Biochemist: The target is the endodeoxyribonuclease RusA from an unclassified member of the Ackermannviridae, possibly just one domain of it. The binder is an antibody Fv.

Target sequence: MITVDLPFRLPGANEYTNACRRNRFAGGKVKSDYTQAVALYFRGLPPVTEPVKIRFIWHERTRRRDKDNVAFGKKFILDGMQSAGFLPNDNNRWVVGFEDCFVYDGRDGVEIEIIEKMEE

Starting Fv: VH: QVQLVESGGGVVQPGRSLRLSCAASGFTFSYYIMHWVRQAPGKGLEWVALIRRDGNKKYYADSVKGRFTISRDNSKNTVYLQVNTLRAEDTALYYCAREIGGLYRNTPFGLDYWGQGTLVTVSS VL: QSVLTQPPSVSAAPGQMVTISCSGSSSNTEFYPFSWYQHLPGTAPKLLIYDNNKRPSGIPDRFSGSKSGTSVTLGITGLQTGDEADYYCGTPDASTQGYVFGGGTKLTVL

Computed backbone of the complex, before any changes:
């Protein structure tokens, strides 16, 4: 099992959509900034060689954001993993499933667990 | 024992080239991102370049982009810096450094082992 | 390319404590952990602190690091004359997809 801890909050669906509407460059900048931030956390890890299940442990300060809005952050994480060359592709051949857990412990972040080859 | 030994520095005229080498031992070289960092006389540390484990991605400081090329040979446990079109401001002690890494954990981005450096002097 | 700012110098007597600050953009402090390096005259730089507050093996606990909001600091307690060196903060730099150091802080122990 490979573990990565991102110590920052990822944009939710509403935040990203609002950036895109505000300015034709603002949405692209948000995507680029967060994709690159994630990619740097994966660049030192060897690429996966087997299909993976990905578990996300989302750390939130409050329950104000709906869980699907928070979990939109997978977009930036999957993009960053691919940009880093850690995950070859995010299609069904390479990603067998997701798990989402939500923790309300007064910090921002996400713990990412990558589980290769689900045997026995 | 982790060891990094740089070589290839010297005195050269502006516009000329050198190839710096860094020989690594005491660790599995192919598991690690490698960096070059330089220090000009009387100045601080300046990051120059990094190269990923397999050599497929390389990144450069703006000050050297287009002039310097980092490369590695994992079969020889060696990282290289080709320094072309040298300018007076490239005069510095050039260090090779290893980024903290491992197979199954995210890197905390620190440079945990350094060589002693090789001196490049650009003088007309 | 990002810039990290440090005071150019600090000083204190043996046995005392100092802190050295490092400041960068909000995106540097939001996204990335910071490291600290000691550069003694005539030697290679040495990693003192990584991941904001962690010490590599062999670094005494009188060296400490913290990151709180945009405030990044190195603390050194029980100063010794052998601590006289240049100290650098460092962090990943998204603009180059590489790394960046602060300008350095010269510690004088008097």
């Amino acid at each position: 099992m490979i573990t990565v801890d991102l110590p920052f909050r990822l944009p939710g669906a509403n935040e990203y959509t609002n950036a895109c509407r505000r300015n034709r460059f603002a949405g692209g900048k948000v995507k680029s900034d967060y994709t690159q931030a994630v990619a740097l956390y994966f660049r030192g890890l060897p690429p996966v060689t087997e299909p993976v299940k990905i578990r996300f442990i989302w750390h939130e300060r409050t329950r104000r954001r709906d869980k699907d809005n928070v979990a939109f952050g997978k977009k930036f994480i999957l993009d960053g993993m691919q940009s880093a060359g850690f995950l070859p592709n995010d299609n069904n051949r390479w990603v067998v499933g997701f798990e989402d857990c939500f923790v309300y412990d007064g910090r921002d972040g996400v713990e990412i667990e990558i589980i290769e080859k689900m045997e026995e | 024992q982790v060891q990094l030994v740089e070589s290839g520095g010297g005195v050269v005229q502006p516009g000329r080239s050198l190839r710096l080498s860094c020989a690594a031992s005491g660790f599995t070289f192919s598991y690690y991102i490698m960096h070059w960092v330089r220090q000009a006389p009387g100045k601080g540390l300046e990051w120059v370049a990094l190269i990923r484990r397999d050599g497929n991605k390389k990144y450069y400081a703006d000050s050297v982009k287009g002039r310097f090329t980092i490369s590695r040979d994992n079969s020889k446990n060696t990282v290289y810096l080709q320094v072309n079109t040298l300018r007076a401001e490239d005069t510095a002690l050039y260090y090779c450094a290893r980024e903290i890494g491992g197979l199954y954990r995210n890197t905390p981005f620190g440079l945990d082992y350094w060589g002693q450096g090789t001196l490049v002097t650009v003088s007309s | 390319q990002s810039v990290l700012t440090q005071p150019p110098s600090v000083s204190a007597a043996p046995g005392q404590m100092v802190t050295i600050s490092c400041s960068g953009s909000s995106s540097n402090t939001e996204f990335y952990p910071f490291s600290w390096y000691q550069h003694l005259p005539g030697t290679a730089p040495k990693l003192l602190i990584y991941d904001n507050n962690k010490r590599p093996s062999g670094i005494p606990d009188r060296f400490s690091g913290s990151k709180s909001g945009t405030s990044v600091t190195l603390g050194i307690t029980g100063l010794q004359t052998g601590d006289e060196a240049d100290y650098y903060c460092g962090t990943p730099d998204a603009s180059t997809q590489g790394y960046v150091f602060g300008g350095g802080t010269k510690l004088t122990v008097l």

Where is the site?

Structural biologist: It spans the target's N-terminal strand and following loop, a helix that includes Asp33 to Arg43, the loop from Gly44 to Pro46, and a patch around Ala84. I mark antibody residues VH or VL, and unmarked residues belong to the target. Numbering runs sequentially along each chain, with no antibody scheme. The structures and binding effects, however believable, are computed rather than measured.

Biochemist: With the starting Fv as the reference, what do VH L50F and VL F31P do together?

Structural biologist: Predicted affinity is far lower. In CDR-L1, VL Phe31 rests against Phe8, Tyr34 and Ala37, and its backbone hydrogen-bonds to Tyr41. Proline loses Tyr34 and that bond. In CDR-H2, VH Phe50 meets Arg43 more fully than leucine does, but VH Arg52 loses its hold on that residue. Either mutation could be responsible, and neither is kept.

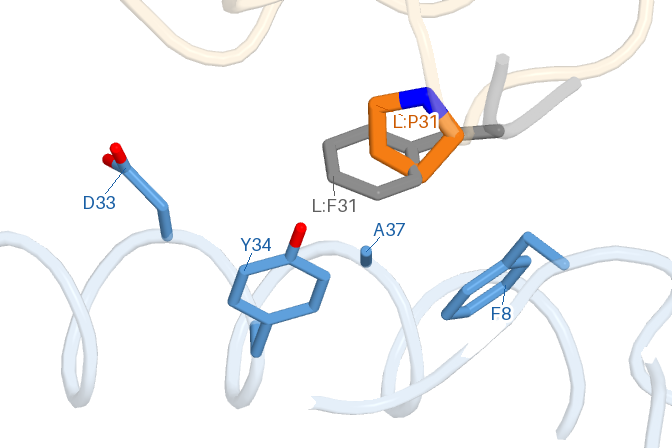
VL F31P beside target Phe8, Tyr34 and Ala37, with the old side chain gray, the new one orange and target residues blue. These views use one predicted model apiece and draw its polar contacts as dashes; the discussion ignores those that don't recur across predictions.

Biochemist: What about VH L103W, in CDR-H3?

Structural biologist: It is predicted to be harmless, but no help. Leucine and tryptophan both lie against Pro46, and the larger ring finds no new partner. The reference stays.

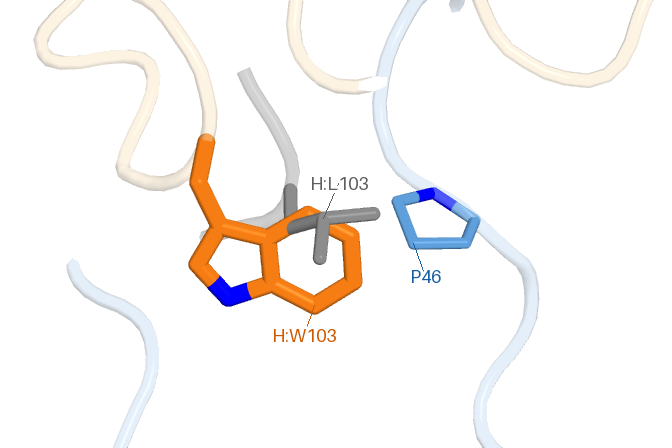
VH L103W beside target Pro46.

Biochemist: And VH G102D with VL E30R?

Structural biologist: This design is predicted to bind far more tightly and becomes the reference. Both positions only graze the target before and after, VH Asp102 near Gly44 and Leu45, and VL Arg30 near Phe8 and Tyr34. The gains appear further along CDR-H3: VH Tyr104 and VH Asn106 form backbone-to-backbone hydrogen bonds with Thr3, and VH Asn106 also bonds to the Asp5 backbone. The loop may be settling against the target's strand, though I can't credit either mutation alone.

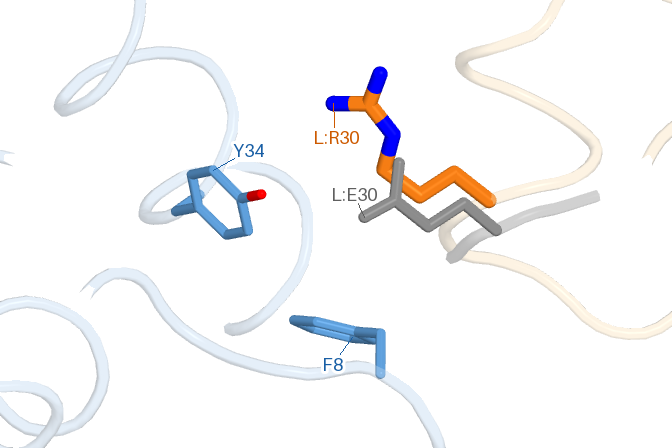
VL E30R beside target Phe8 and Tyr34.

Biochemist: How does VH R105F compare with that reference?

Structural biologist: It is expected to hurt, so arginine stays. This CDR-H3 side chain only brushes Thr3 and Leu45, and phenylalanine brushes just Thr3. Elsewhere, VH Ile33 and VH Arg52 stop packing against Arg43, and VH Arg53 leaves Pro46, which suggests an indirect cost.

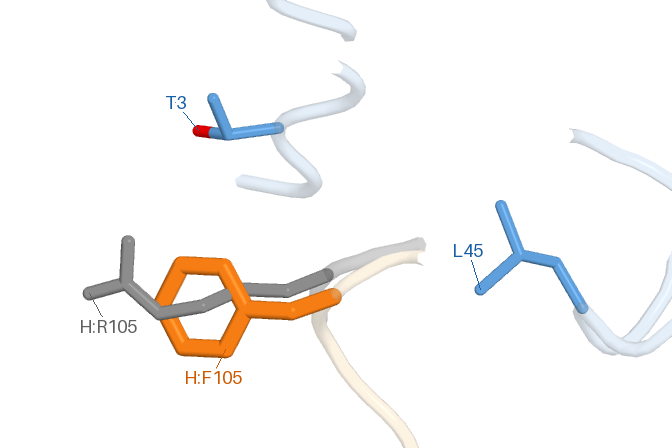
VH R105F beside target Thr3 and Leu45.

Biochemist: What happens with VL F31I?

Structural biologist: The design is predicted to bind far more weakly and is set aside. Isoleucine keeps Phe8, Tyr34, Ala37 and the backbone bond to Tyr41, so its own contacts don't explain the drop. Nearby, Tyr41 trades VL Tyr32 for VL Pro33, and further off VH Arg53 loses Pro46. Perhaps the branched side chain shifts the fit in this reference.

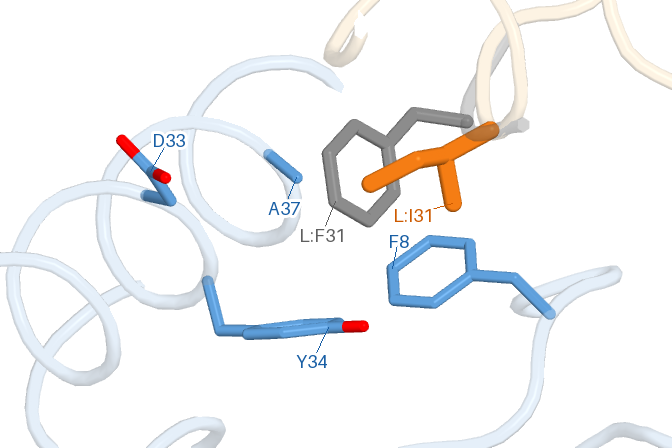
VL F31I beside target Phe8, Tyr34 and Ala37.

Biochemist: How about VH F109E together with VL Y32K?

Structural biologist: That pair is predicted to be very harmful and is dropped. VH Phe109 in CDR-H3 covers Leu40 and Tyr41, while VL Tyr32 in CDR-L1 covers both of those and Ala37. Glutamate makes no lasting contact, and lysine merely skims Tyr41. Charged groups probably suit this hydrophobic helix face poorly, though their separate costs are unknown.

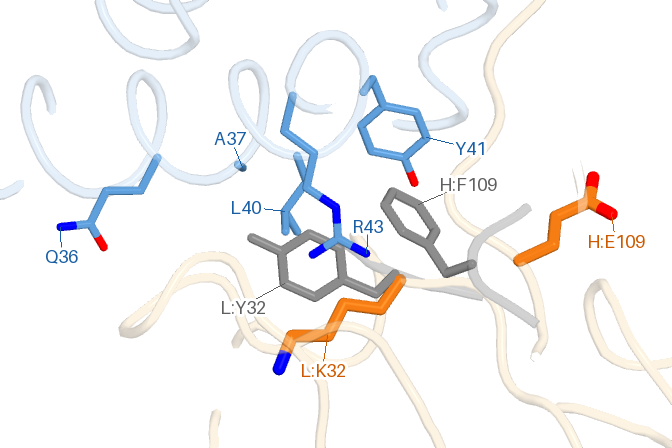
VL Y32K and VH F109E beside target Ala37, Leu40, Tyr41 and Arg43.

Biochemist: What does VH N106S do?

Structural biologist: Predicted affinity is about the same, and the reference stands. Serine gives up packing against Tyr41 but retains Val4 and the bonds to the Thr3 and Asp5 backbones. A smaller polar residue seems sufficient along this strand.

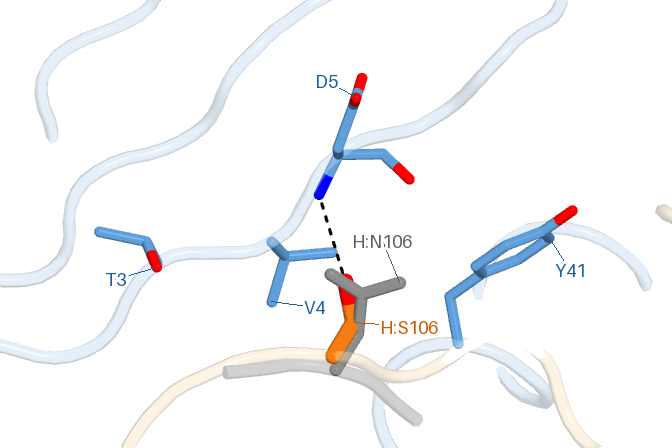
VH N106S beside target Thr3, Val4, Asp5 and Tyr41.

Biochemist: And VH L103M?

Structural biologist: It is expected neither to help nor to hurt, so leucine remains. Methionine exchanges packing against Pro46 for glancing contacts with Ile2, Leu45 and Pro46. Taken with the tryptophan design, this suggests that several hydrophobic shapes fit here.

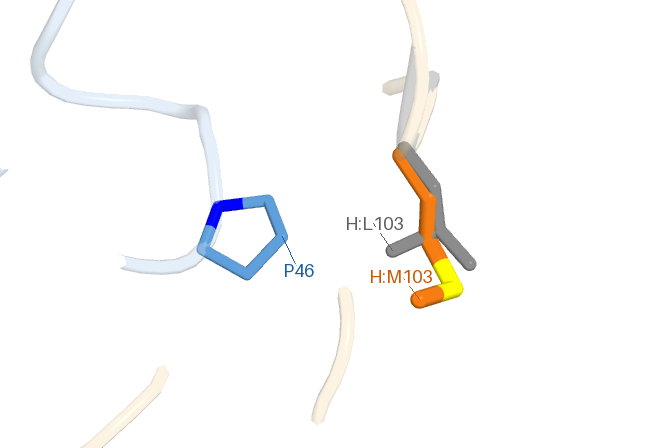
VH L103M beside target Pro46.

Biochemist: What about its neighbour, with VH Y104S?

Structural biologist: The design is predicted to bind about equally well and isn't carried forward. Tyrosine and serine make the same main-chain hydrogen bond with Thr3. That bond uses no side-chain atoms, which may be why the ring is dispensable.

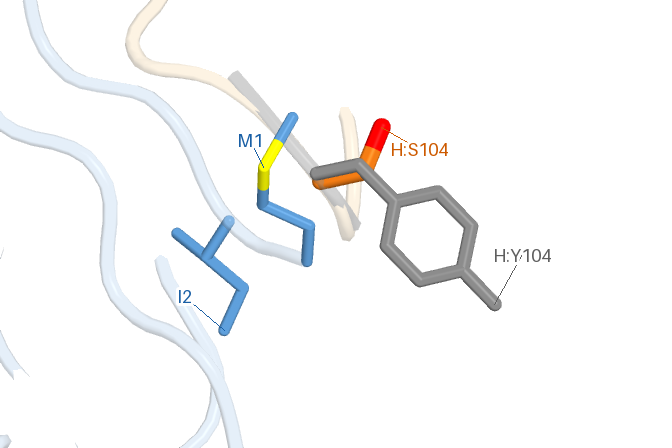
VH Y104S beside target Met1 and Ile2.

Biochemist: In CDR-H2, how does VH R53W fare?

Structural biologist: It is predicted to bind worse, so the reference holds. Arginine lies against Pro46, whereas tryptophan spreads from Gly44 to Pro47 and bonds to the Gly44 backbone. However, VH Ile33 and VH Arg52 lose their packing against Arg43, and VH Tyr104 loses its bond to Thr3. The bulky ring may gain local contacts at the expense of more useful ones.

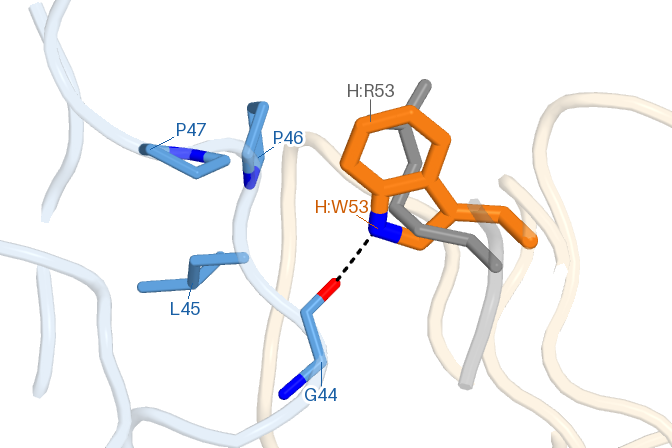
VH R53W beside target Gly44, Leu45, Pro46 and Pro47.

Biochemist: What is the effect of VL Y32F?

Structural biologist: Predicted affinity is higher, making this the new reference. The ring still sits against Ala37, Leu40 and Tyr41, now without its hydroxyl. In CDR-L3, VL Pro92 and VL Gln97 gain contact with Leu40, and VL Gln97 bonds to the Gln36 backbone. Removing the polar group may let VL sit more snugly on the helix.

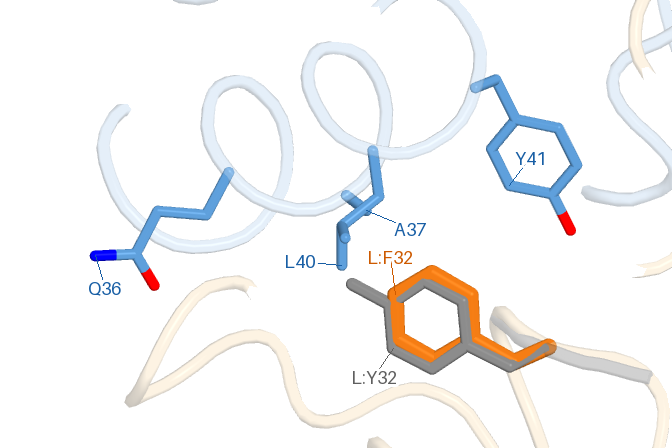
VL Y32F beside target Gln36, Ala37, Leu40 and Tyr41.

Biochemist: And VH F109W with VL D93W?

Structural biologist: Together they are predicted to be harmless, without benefit, and neither is kept. VH Trp109 covers Leu40 and Tyr41 as phenylalanine does, consistent with that surface accepting either aromatic ring. In CDR-L3, VL Trp93 hardly reaches Leu40, much like the aspartate it replaces.

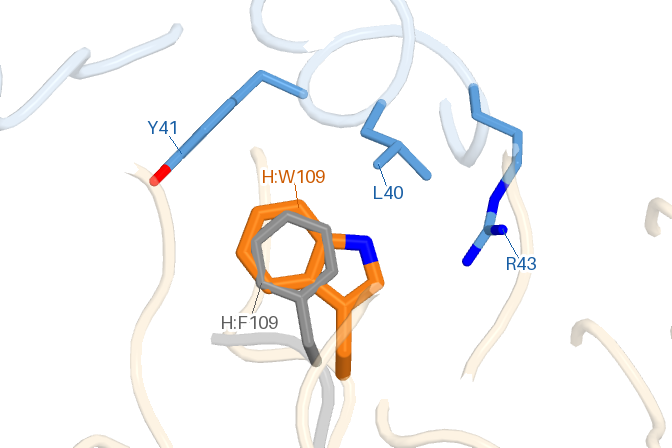
VH F109W beside target Leu40, Tyr41 and Arg43.

Biochemist: What about VH N106G combined with VL F31I?

Structural biologist: Predicted affinity is roughly unchanged, and the reference stays. VH Gly106 keeps the backbone bond with Thr3 but loses Val4, Asp5 and Tyr41. VL Ile31 keeps Phe8 and its bond to Tyr41 but loses Tyr34 and Ala37. New contacts may compensate: VH Thr107 meets Tyr41, VH Phe109 meets Arg43, and VL Arg30 bonds to the Arg9 backbone. Given its large predicted cost earlier, VL F31I seems to depend on context, though I can't tell whether VL Phe32 or VH Gly106 makes the difference.

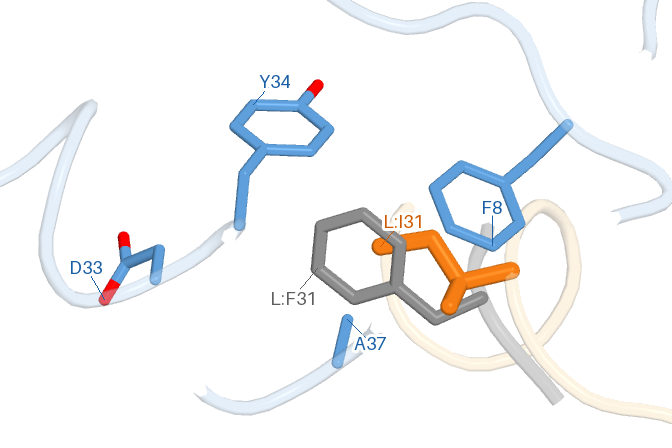
VL F31I beside target Phe8, Asp33, Tyr34 and Ala37.

Biochemist: How does VH K57R compare?

Structural biologist: It is predicted to bind about as tightly, so lysine stays. Either residue reaches from CDR-H2 to hydrogen-bond with the Ser83 backbone, as one might expect of two long, positively charged donors.

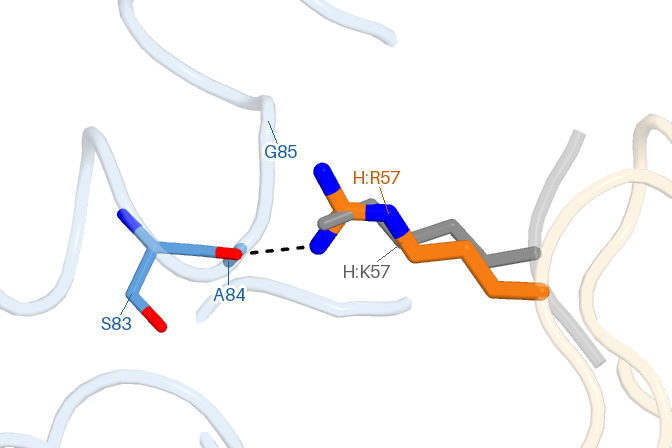
VH K57R beside target Ser83, Ala84 and Gly85.

Biochemist: Which design ranks highest overall?

Structural biologist: The one carrying VH G102D, VL E30R and VL Y32F. It is predicted to bind far better than the starting Fv, and its interface is modelled with confidence.

Its sequence: VH: QVQLVESGGGVVQPGRSLRLSCAASGFTFSYYIMHWVRQAPGKGLEWVALIRRDGNKKYYADSVKGRFTISRDNSKNTVYLQVNTLRAEDTALYYCAREIGDLYRNTPFGLDYWGQGTLVTVSS VL: QSVLTQPPSVSAAPGQMVTISCSGSSSNTRFFPFSWYQHLPGTAPKLLIYDNNKRPSGIPDRFSGSKSGTSVTLGITGLQTGDEADYYCGTPDASTQGYVFGGGTKLTVL

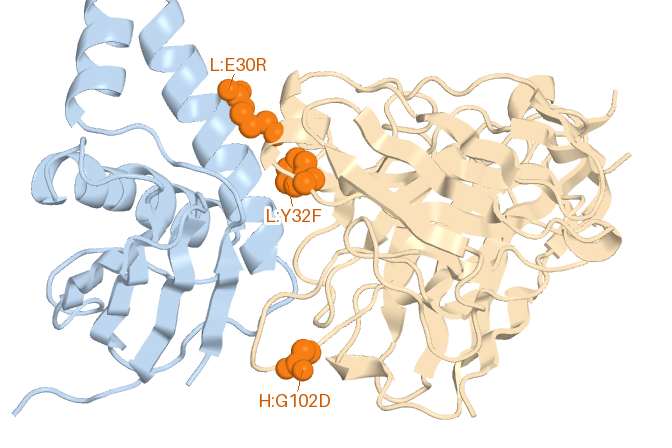
The whole final complex, with the target pale blue, the binder pale orange and side chains that differ from the start shown as orange spheres.

Biochemist: So what does this target want from a binder?

Structural biologist: The predictions favor aromatic rings over the helix face at Ala37, Leu40 and Tyr41: phenylalanine ahead of tyrosine at VL 32, and phenylalanine or perhaps tryptophan at VH 109. Phenylalanine is also the safest choice at VL 31, where it reaches Phe8 and Tyr34.

Along the strand, they favor CDR-H3 backbone pairing with Thr3, which appears when VH Asp102 and VL Arg30 arrive together. Side chains there seem flexible in their requirements, with serine tolerated at VH 104 or VH 106 and other hydrophobic residues at VH 103. In the modelled interface, VH Glu99 forms a salt bridge with Arg43 and VH Arg52 bonds to the Arg43 and Ala84 backbones, although no design varies either one. Lysine or arginine serves at VH 57.

The predictions argue against charging VL 32 and VH 109 together, pairing VL Pro31 with VH Phe50, and replacing VH Arg53 with tryptophan or VH Arg105 with phenylalanine, both of which loosen the packing around Arg43.